# Nanobody variants against a Rap1a immunity protein domain-containing protein

The target was a Rap1a immunity protein domain-containing protein from *Novosphingobium*.

Target sequence: MIVPVLAAALALTGLPKADEDDLRCLAYLSVATGKVQGDQRRKAEAGALYYLGRIESRSPQLDIGAQLEAILHAPGYGPETYQEDKARCHIQMDPLAARFEQWRGRYEGGK

Starting nanobody, numbered sequentially along the chain: ELQLVESGGGLVQAGGSLTVSCAASGFTYDGPFMHWSRQAPGKERELVATIVGDRFIEYADTVKGRFTISRDNAKNTLYLQMNSLKPEDTAMYYCARVRDIFFARYYWGQGTQVTVSG

Folding the sequences together gives this model.
């Protein structure tokens, strides 16, 4: 197939790119919550809630469960796509953590 | 009624092999995320093997190369083939199906005991 993997994924779901990207992060984090324990599991769950909130805010009628099952059963989904999603999603999530810590510092500073 | 039933456990000598299976009933077949976990007495449950969809399989480092997870979609059954068993593999083995792939309301079976002696 000469169609890029991204274009093929869009054809499968028919979704805006923002929803597809967020669904891929949600899929990654849902798998990660099954694999980790303790603090790492809590962090993965927080990340999953973040992406769930983004998707539901943008597309409240979307059947997220059906979309995630379609992603996870897709012929191209495997360890490589999981690692790519992990890397991309953490680049997005890390600045959130930084902003949260800046907000906490400002609040604790009492100004 | 939704049920997961593990079977195939037993007592086996070190170096031996055993296959455990998990039959699901009452579920529609659309559960892409399944796994085997195990729990030894006094220890936390640990993840042994996962299968996501049909092709994304991962193993704990302690069992990699010795254990094989597989699923039979027609029978709605998950398998764990265990080879080269060691006493440290002694545990109750549970299959789990995540109903909701978010924070997972897990359905768990009652488990099947695997005891490796010698």
């Amino acid at each position: 197939m000469i169609v890029p993997v991204l274009a093929a994924a869009l054809a499968l779901t028919g979704l805006p790119k923002a929803d597809e990207d967020d669904l891929r992060c949600l899929a990654y984090l849902s798998v990660a919550t099954g694999k980790v324990q303790g603090d790492q599991r809590r962090k993965a769950e927080a990340g999953a809630l973040y992406y769930l909130g983004r998707i539901e805010s943008r597309s409240p009628q979307l059947d997220i469960g059906a979309q995630l099952e379609a992603i996870l059963h897709a012929p191209g989904y495997g360890p490589e796509t999981y690692q790519e999603d992990k890397a991309r999603c953490h680049i997005q999530m890390d600045p959130l953590a930084a902003r949260f810590e800046q907000w906490r510092g400002r609040y604790e500073g009492g100004k | 009624e939704l049920q997961l039933v593990e079977s195939g456990g037993g007592l086996v000598q070190a170096g031996g092999s055993l296959t455990v299976s998990c039959a699901a009933s009452g579920f529609t077949y659309d559960g892409p995320f399944m796994h085997w976990s195990r729990q030894a007495p006094g220890k936390e449950r640990e993840l042994v093997a996962t299968i996501v969809g049909d092709r994304f399989i991962e193993y704990a480092d302690t069992v990699k190369g010795r254990f094989t997870i597989s699923r039979d979609n027609a029978k709605n059954t998950l398998y764990l083939q265990m080879n080269s068993l060691k006493p440290e593999d002694t545990a109750m083995y549970y299959c789990a199906r995540v109903r909701d792939i978010f924070f997972a309301r897990y359905y768990w079976g009652q488990g099947t005991q695997v005891t490796v002696s010698g």

Every verdict on binding rests on an assessment of predicted structures, so structures and outcomes alike were computed rather than measured.

## Round 1: V52M and E58Q

The CDR2 mutations V52M and E58Q made the nanobody less likely to bind, by the model. V52 had rested against target V31 and L72, while E58 formed a salt bridge with target K35. The variant could not be placed reliably, and the effects of added bulk and lost charge could not be separated.

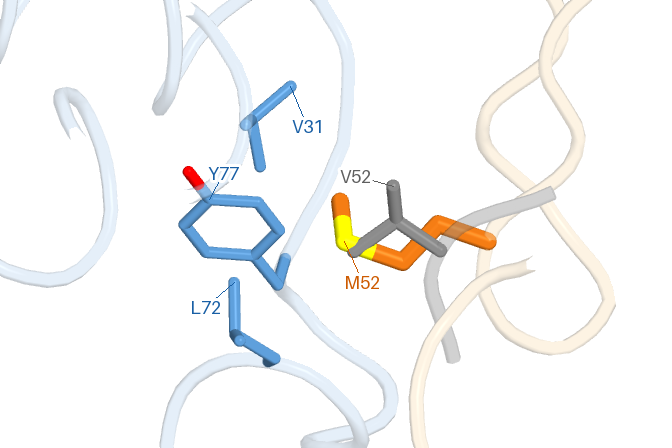
V52M beside target V31, L72 and Y77, with the old side chain in gray, the new in orange and target residues in blue. In every panel, a dashed line is a polar contact in that particular model; some don't hold up in repeat predictions, and the text doesn't count them.

## Round 2: F102M

In CDR3, F102M was predicted to be tolerated, and the starting design remained the incumbent. Methionine kept the ring's contacts with target L26 and L52 but lost I64 and L68, while binder D54 gained a hydrogen bond to target H73. A flexible hydrophobic chain apparently served about as well as an aromatic one.

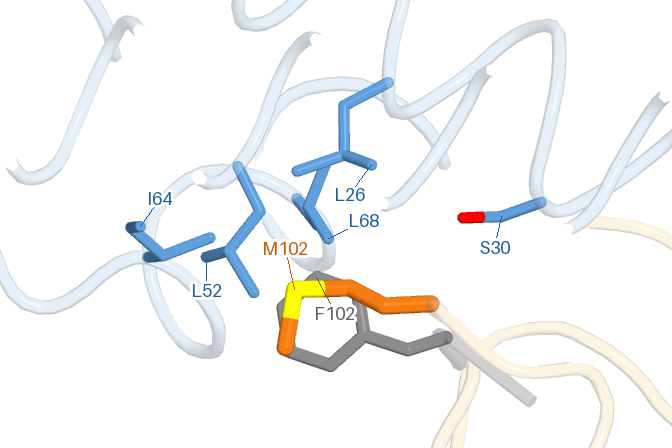
F102M among target L26, S30, L52, I64 and L68.

## Round 3: G53Q

The predicted effect of G53Q, in CDR2, was negative. The glycine had only grazed target L72 and H73, and the variant had no dependable binding pose. There may have been little room for a side chain beside this helix.

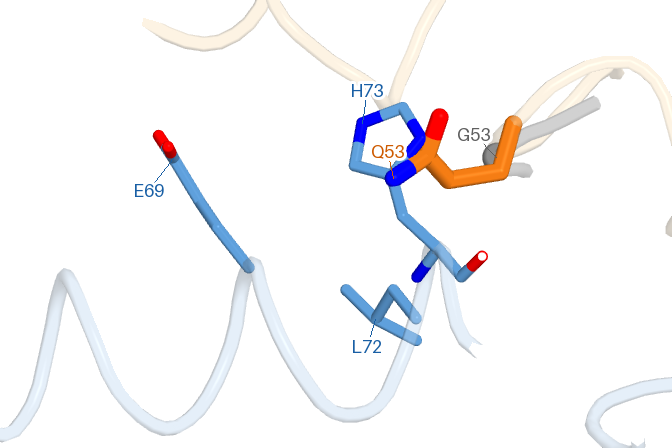
G53Q overlaid on the earlier pose, near target E69, L72 and H73.

## Round 4: R55I and F103L

Pairing R55I in CDR2 with F103L in CDR3 was predicted to diminish binding. R55 had hydrogen-bonded to the backbone of target P75, and F103 had lain against target E45 and L49. An isoleucine side chain cannot donate that bond, but with both positions changed and the pose uncertain, the cause stayed unresolved.

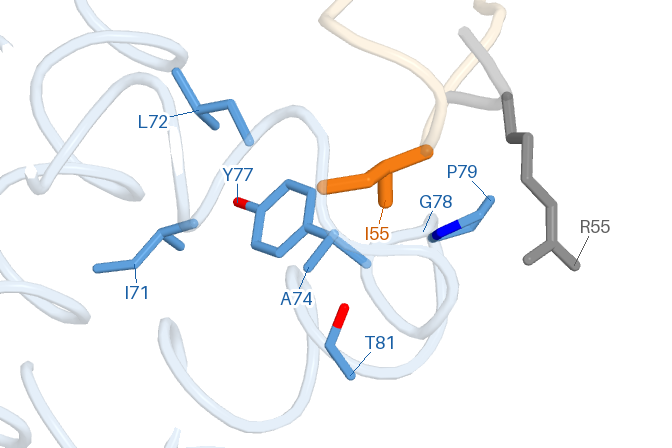
R55I overlaid on the earlier pose, near target L72, Y77, G78 and P79.

## Round 5: V52M

On its own, V52M was predicted to be damaging. No reliable pose emerged, as in round 1, although E58 was now intact. Compact, branched valine probably suited the hydrophobic surface of target V31 and L72 better than the longer methionine.

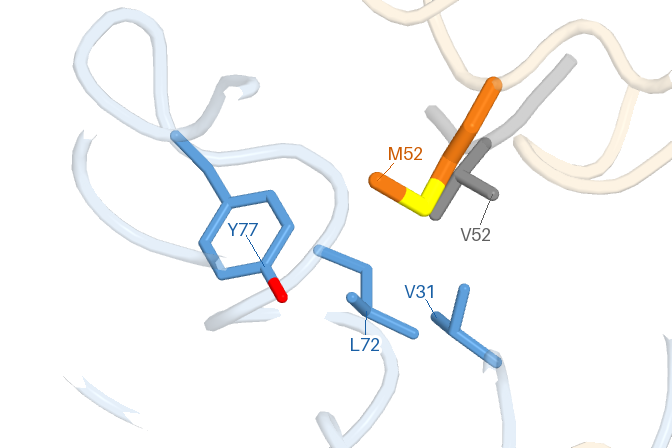
V52M with target V31, L72 and Y77.

## Round 6: G53R

By the model, G53R left the nanobody less likely to bind. Like glutamine, arginine gave no trustworthy placement. Together, these results suggested a need for glycine's small size or backbone freedom opposite target L72 and H73.

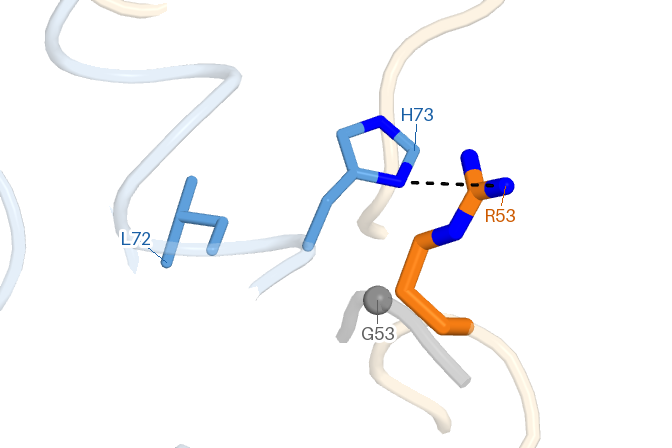
G53R beside target L72 and H73.

## Round 7: F102I

F102I was predicted to boost binding, and this variant became the incumbent. Of the ring's target partners, L26, L52, I64 and L68, isoleucine retained only L68, but its backbone gained a hydrogen bond to target S30. Binder I101 also reached target L72, and the backbone of binder F103 bonded to target R41. The smaller, branched residue may have let CDR3 sit more favorably against the helices.

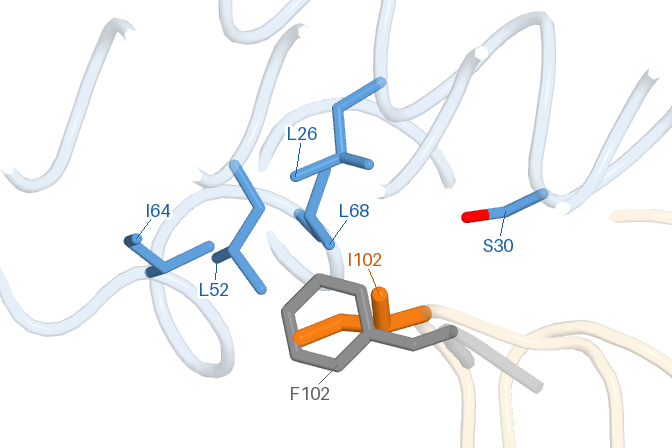
F102I among target L26, S30, L52, I64 and L68.

## Round 8: F33I

The CDR1 mutation F33I had a strongly positive predicted effect and was carried forward. Phenylalanine had touched target V31 and G34, whereas isoleucine met S30, V31 and L72. Bridging the hydrophobic side chains of two helical segments plausibly outweighed the losses elsewhere, which included the bond from binder I102 to target S30.

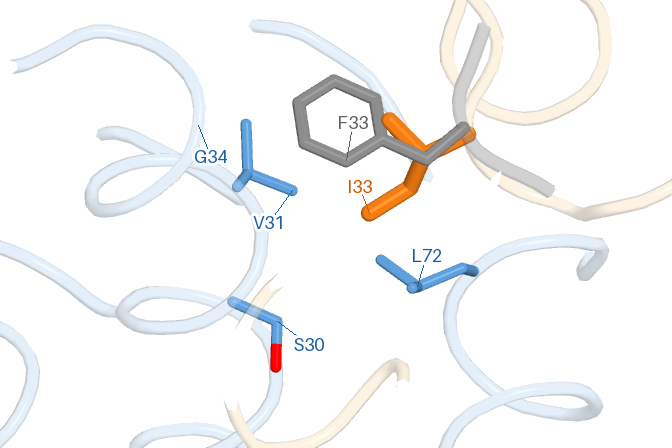
F33I with target S30, V31, G34 and L72.

## Round 9: G31S and F56L

Together, G31S in CDR1 and F56L in CDR2 were predicted to be advantageous, and both were kept. Binder position 31 only brushed target H73 before and after. Leucine gave up target Y77 but held G78, P79 and Y82. Nearby, binder D30 and R55 gained contacts with target H73 and G78, respectively. Such adjustments might explain the gain, though neither mutation could be credited alone.

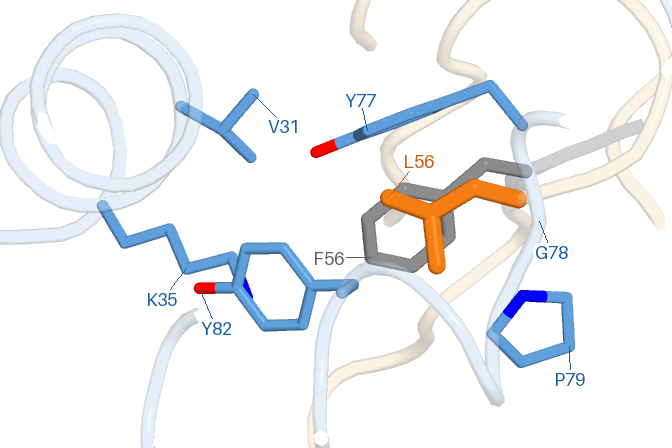
F56L near target Y77, G78, P79 and Y82.

## Round 10: P32L, A104Q and Y106L

Combining P32L in CDR1 with A104Q and Y106L in CDR3 was predicted to be severely damaging. Yet each added target contacts: L32 with E69, Q104 with S30 and through a hydrogen bond with T33, and L106 with R41. Elsewhere, binder R55 lost its hydrogen bond to the backbone of target G76, and binder F103 lost its bond to target R41. Those losses may have mattered more, but no single mutation could be blamed.

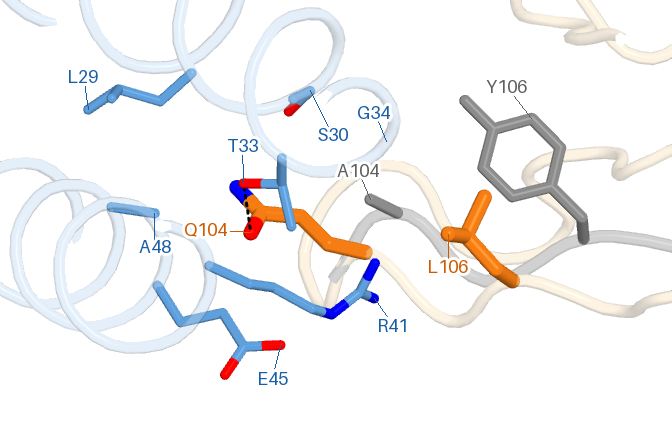
A104Q and Y106L near target S30, T33, G34 and R41.

## Round 11: I102S

I102S was predicted to diminish binding. In the incumbent, the isoleucine leaned on target I64; serine merely skimmed L26, I64, G65 and L68, and the bond from binder F103 to target R41 disappeared. Alongside the phenylalanine and methionine results, this implied that the largely nonpolar patch preferred a hydrophobic partner.

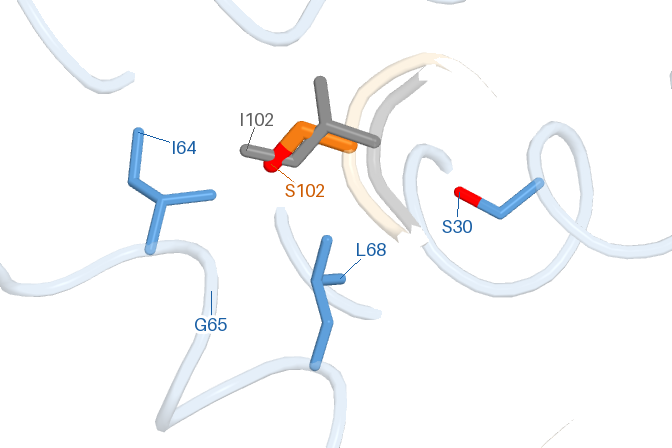
I102S with target S30, I64, G65 and L68.

## Round 12: I101H

At the neighboring CDR3 position, I101H had a negative predicted effect. Histidine preserved the backbone bond to target S30 and the packing against L68 and E69, and even added a hydrogen bond to E69. Binder I102 lost touch with target I64, but the contacts offered no clear explanation.

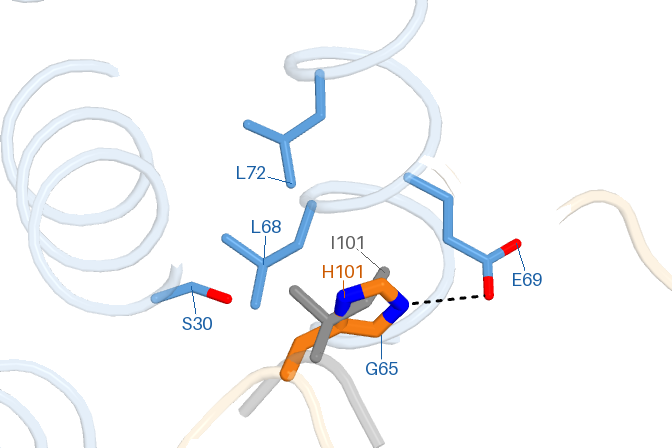
I101H among target S30, G65, L68, E69 and L72.

## Round 13: T50Y, R105Y and Y106F

With T50Y in CDR2 and R105Y and Y106F in CDR3, the nanobody was more likely to bind, by the model, and replaced the incumbent. T50 had made no consistent contact, whereas tyrosine reached target V31, G34 and K35 and hydrogen-bonded to the V31 backbone. F106 settled against target G34, Y105 only grazed target R41, and binder I102 regained its bond to target S30. The longer reach of Y50 was a plausible contributor, although its effect was not isolated.

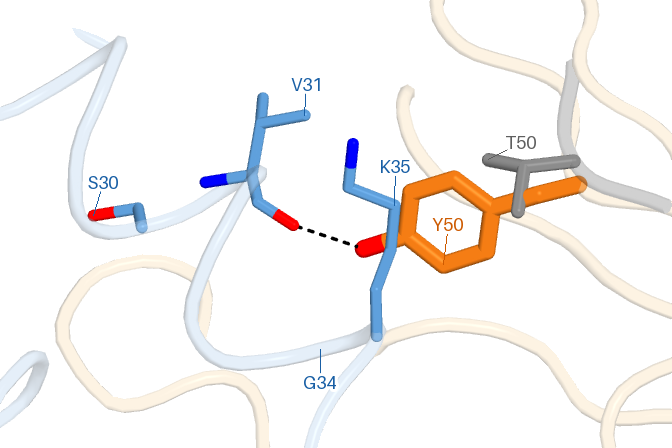
T50Y beside target S30, V31, G34 and K35.

## Round 14: R55S and E58W

The CDR2 pair R55S and E58W was predicted to diminish binding sharply. In the incumbent, R55 bonded to the backbone of target G76, lay along G78 and P79, and formed a salt bridge with E80, while binder E58 paired with target K35. The variant lacked a reliable pose, perhaps because both complementary charges had been removed.

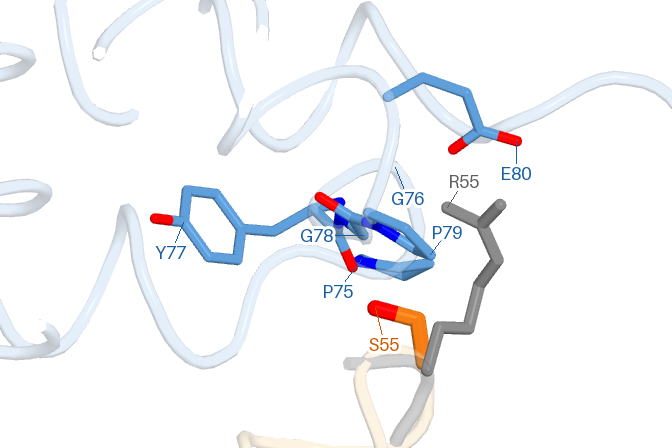
R55S overlaid on the earlier pose, along target P75 to E80.

## Round 15: E58Q

E58Q alone made the nanobody far less likely to bind, by the model. Glutamate's packing and salt bridge with target K35 vanished, glutamine found no stable partner, and the pose shifted. Because the two side chains are similar in size, the negative charge was probably what mattered.

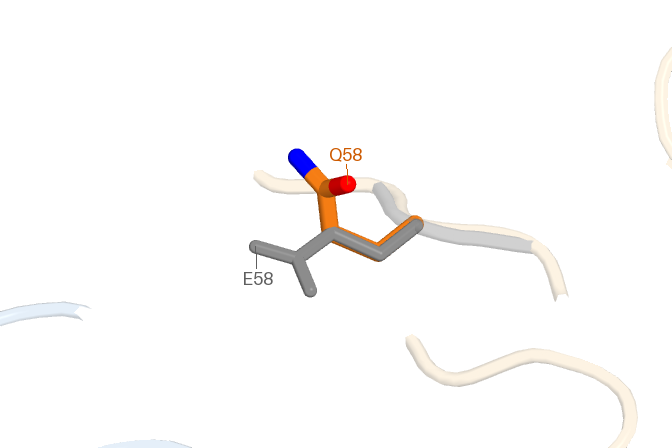
E58Q, with the earlier binder overlaid on the new pose and no target residue near enough to draw.

## Round 16: F103E

The predicted effect of F103E was strongly negative. F103 had rested on target A48 and bonded through its backbone to target R41, but the variant could not be positioned with confidence. A carboxylate was presumably ill suited to a target surface bearing nonpolar A48 and L49 and acidic E45.

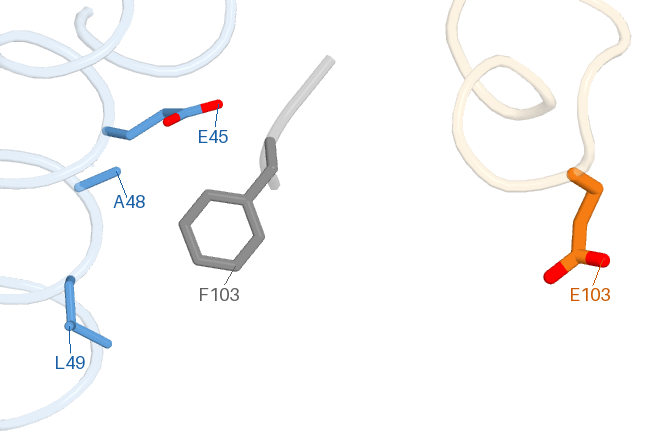
F103E overlaid on the earlier pose, near target E45, A48 and L49.

## Round 17: I101T

I101T was predicted to be tolerated, without displacing the incumbent. Threonine kept the backbone bond to target S30 and the contact with L68, while target E69 was now met by binder P32 instead. Unlike histidine, threonine shares isoleucine's branching next to the backbone, so shape may have counted for more than hydrophobicity.

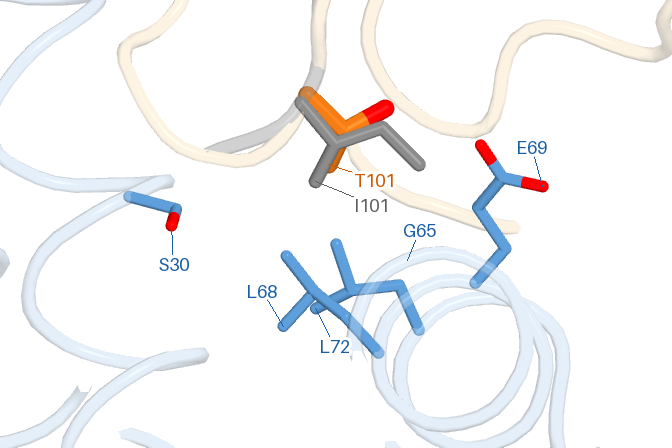
I101T among target S30, G65, L68, E69 and L72.

## Round 18: R55Q and F103H

R55Q with F103H was predicted to be damaging. Glutamine lost arginine's bonds to target G76 and E80 and only skirted the loop, while histidine kept the backbone bond to target R41 but left A48. Binder Y50 also traded its hydrogen bond to target V31 for one to K35. Lost charge pairing, reduced hydrophobic packing or both could have been responsible.

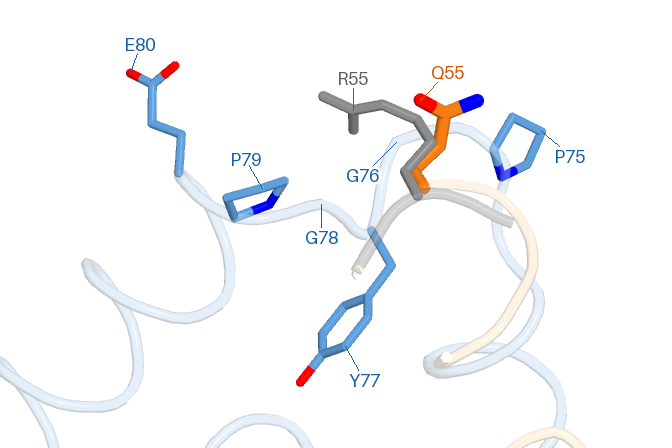
R55Q along target P75 to E80.

## The design carrying G31S, F33I, T50Y, F56L, F102I, R105Y and Y106F

The best design overall was the incumbent from round 13, which also retained the mutations of rounds 7, 8 and 9. By the model, it was far more likely to bind than the starting nanobody, and its interface was predicted with confidence.

Final sequence: ELQLVESGGGLVQAGGSLTVSCAASGFTYDSPIMHWSRQAPGKERELVAYIVGDRLIEYADTVKGRFTISRDNAKNTLYLQMNSLKPEDTAMYYCARVRDIIFAYFYWGQGTQVTVSG

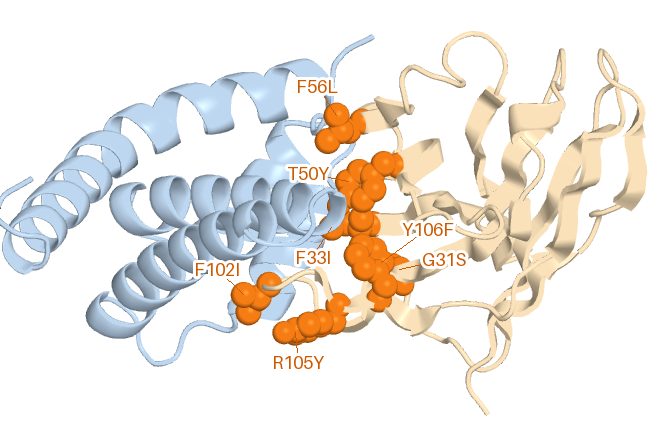
The whole final complex, with the target in pale blue, the binder in pale orange and side chains that differ from the start as orange spheres.

The predictions favored compact, branched hydrophobic residues against the target's helices: binder I33 and V52 on target V31 and L72, and isoleucine at binder positions 101 and 102, with threonine tolerated at 101. CDR3 also attached through its backbone, with I101 and I102 bonding to target S30, and F103 and A104 to target R41. Aromatic Y50 and F106 near target G34, and L56 on target P79 and Y82, were favored only as parts of combined changes.

Charge pairing completed the modelled interface. The clearest case was acidic binder E58 opposite target K35; basic R55 opposite target E80 also appeared worth keeping, though it was never changed alone. The predictions argued against neutralizing binder position 58, lengthening 52 to methionine, replacing G53 with a long side chain, or placing histidine at 101, serine at 102 or glutamate at 103.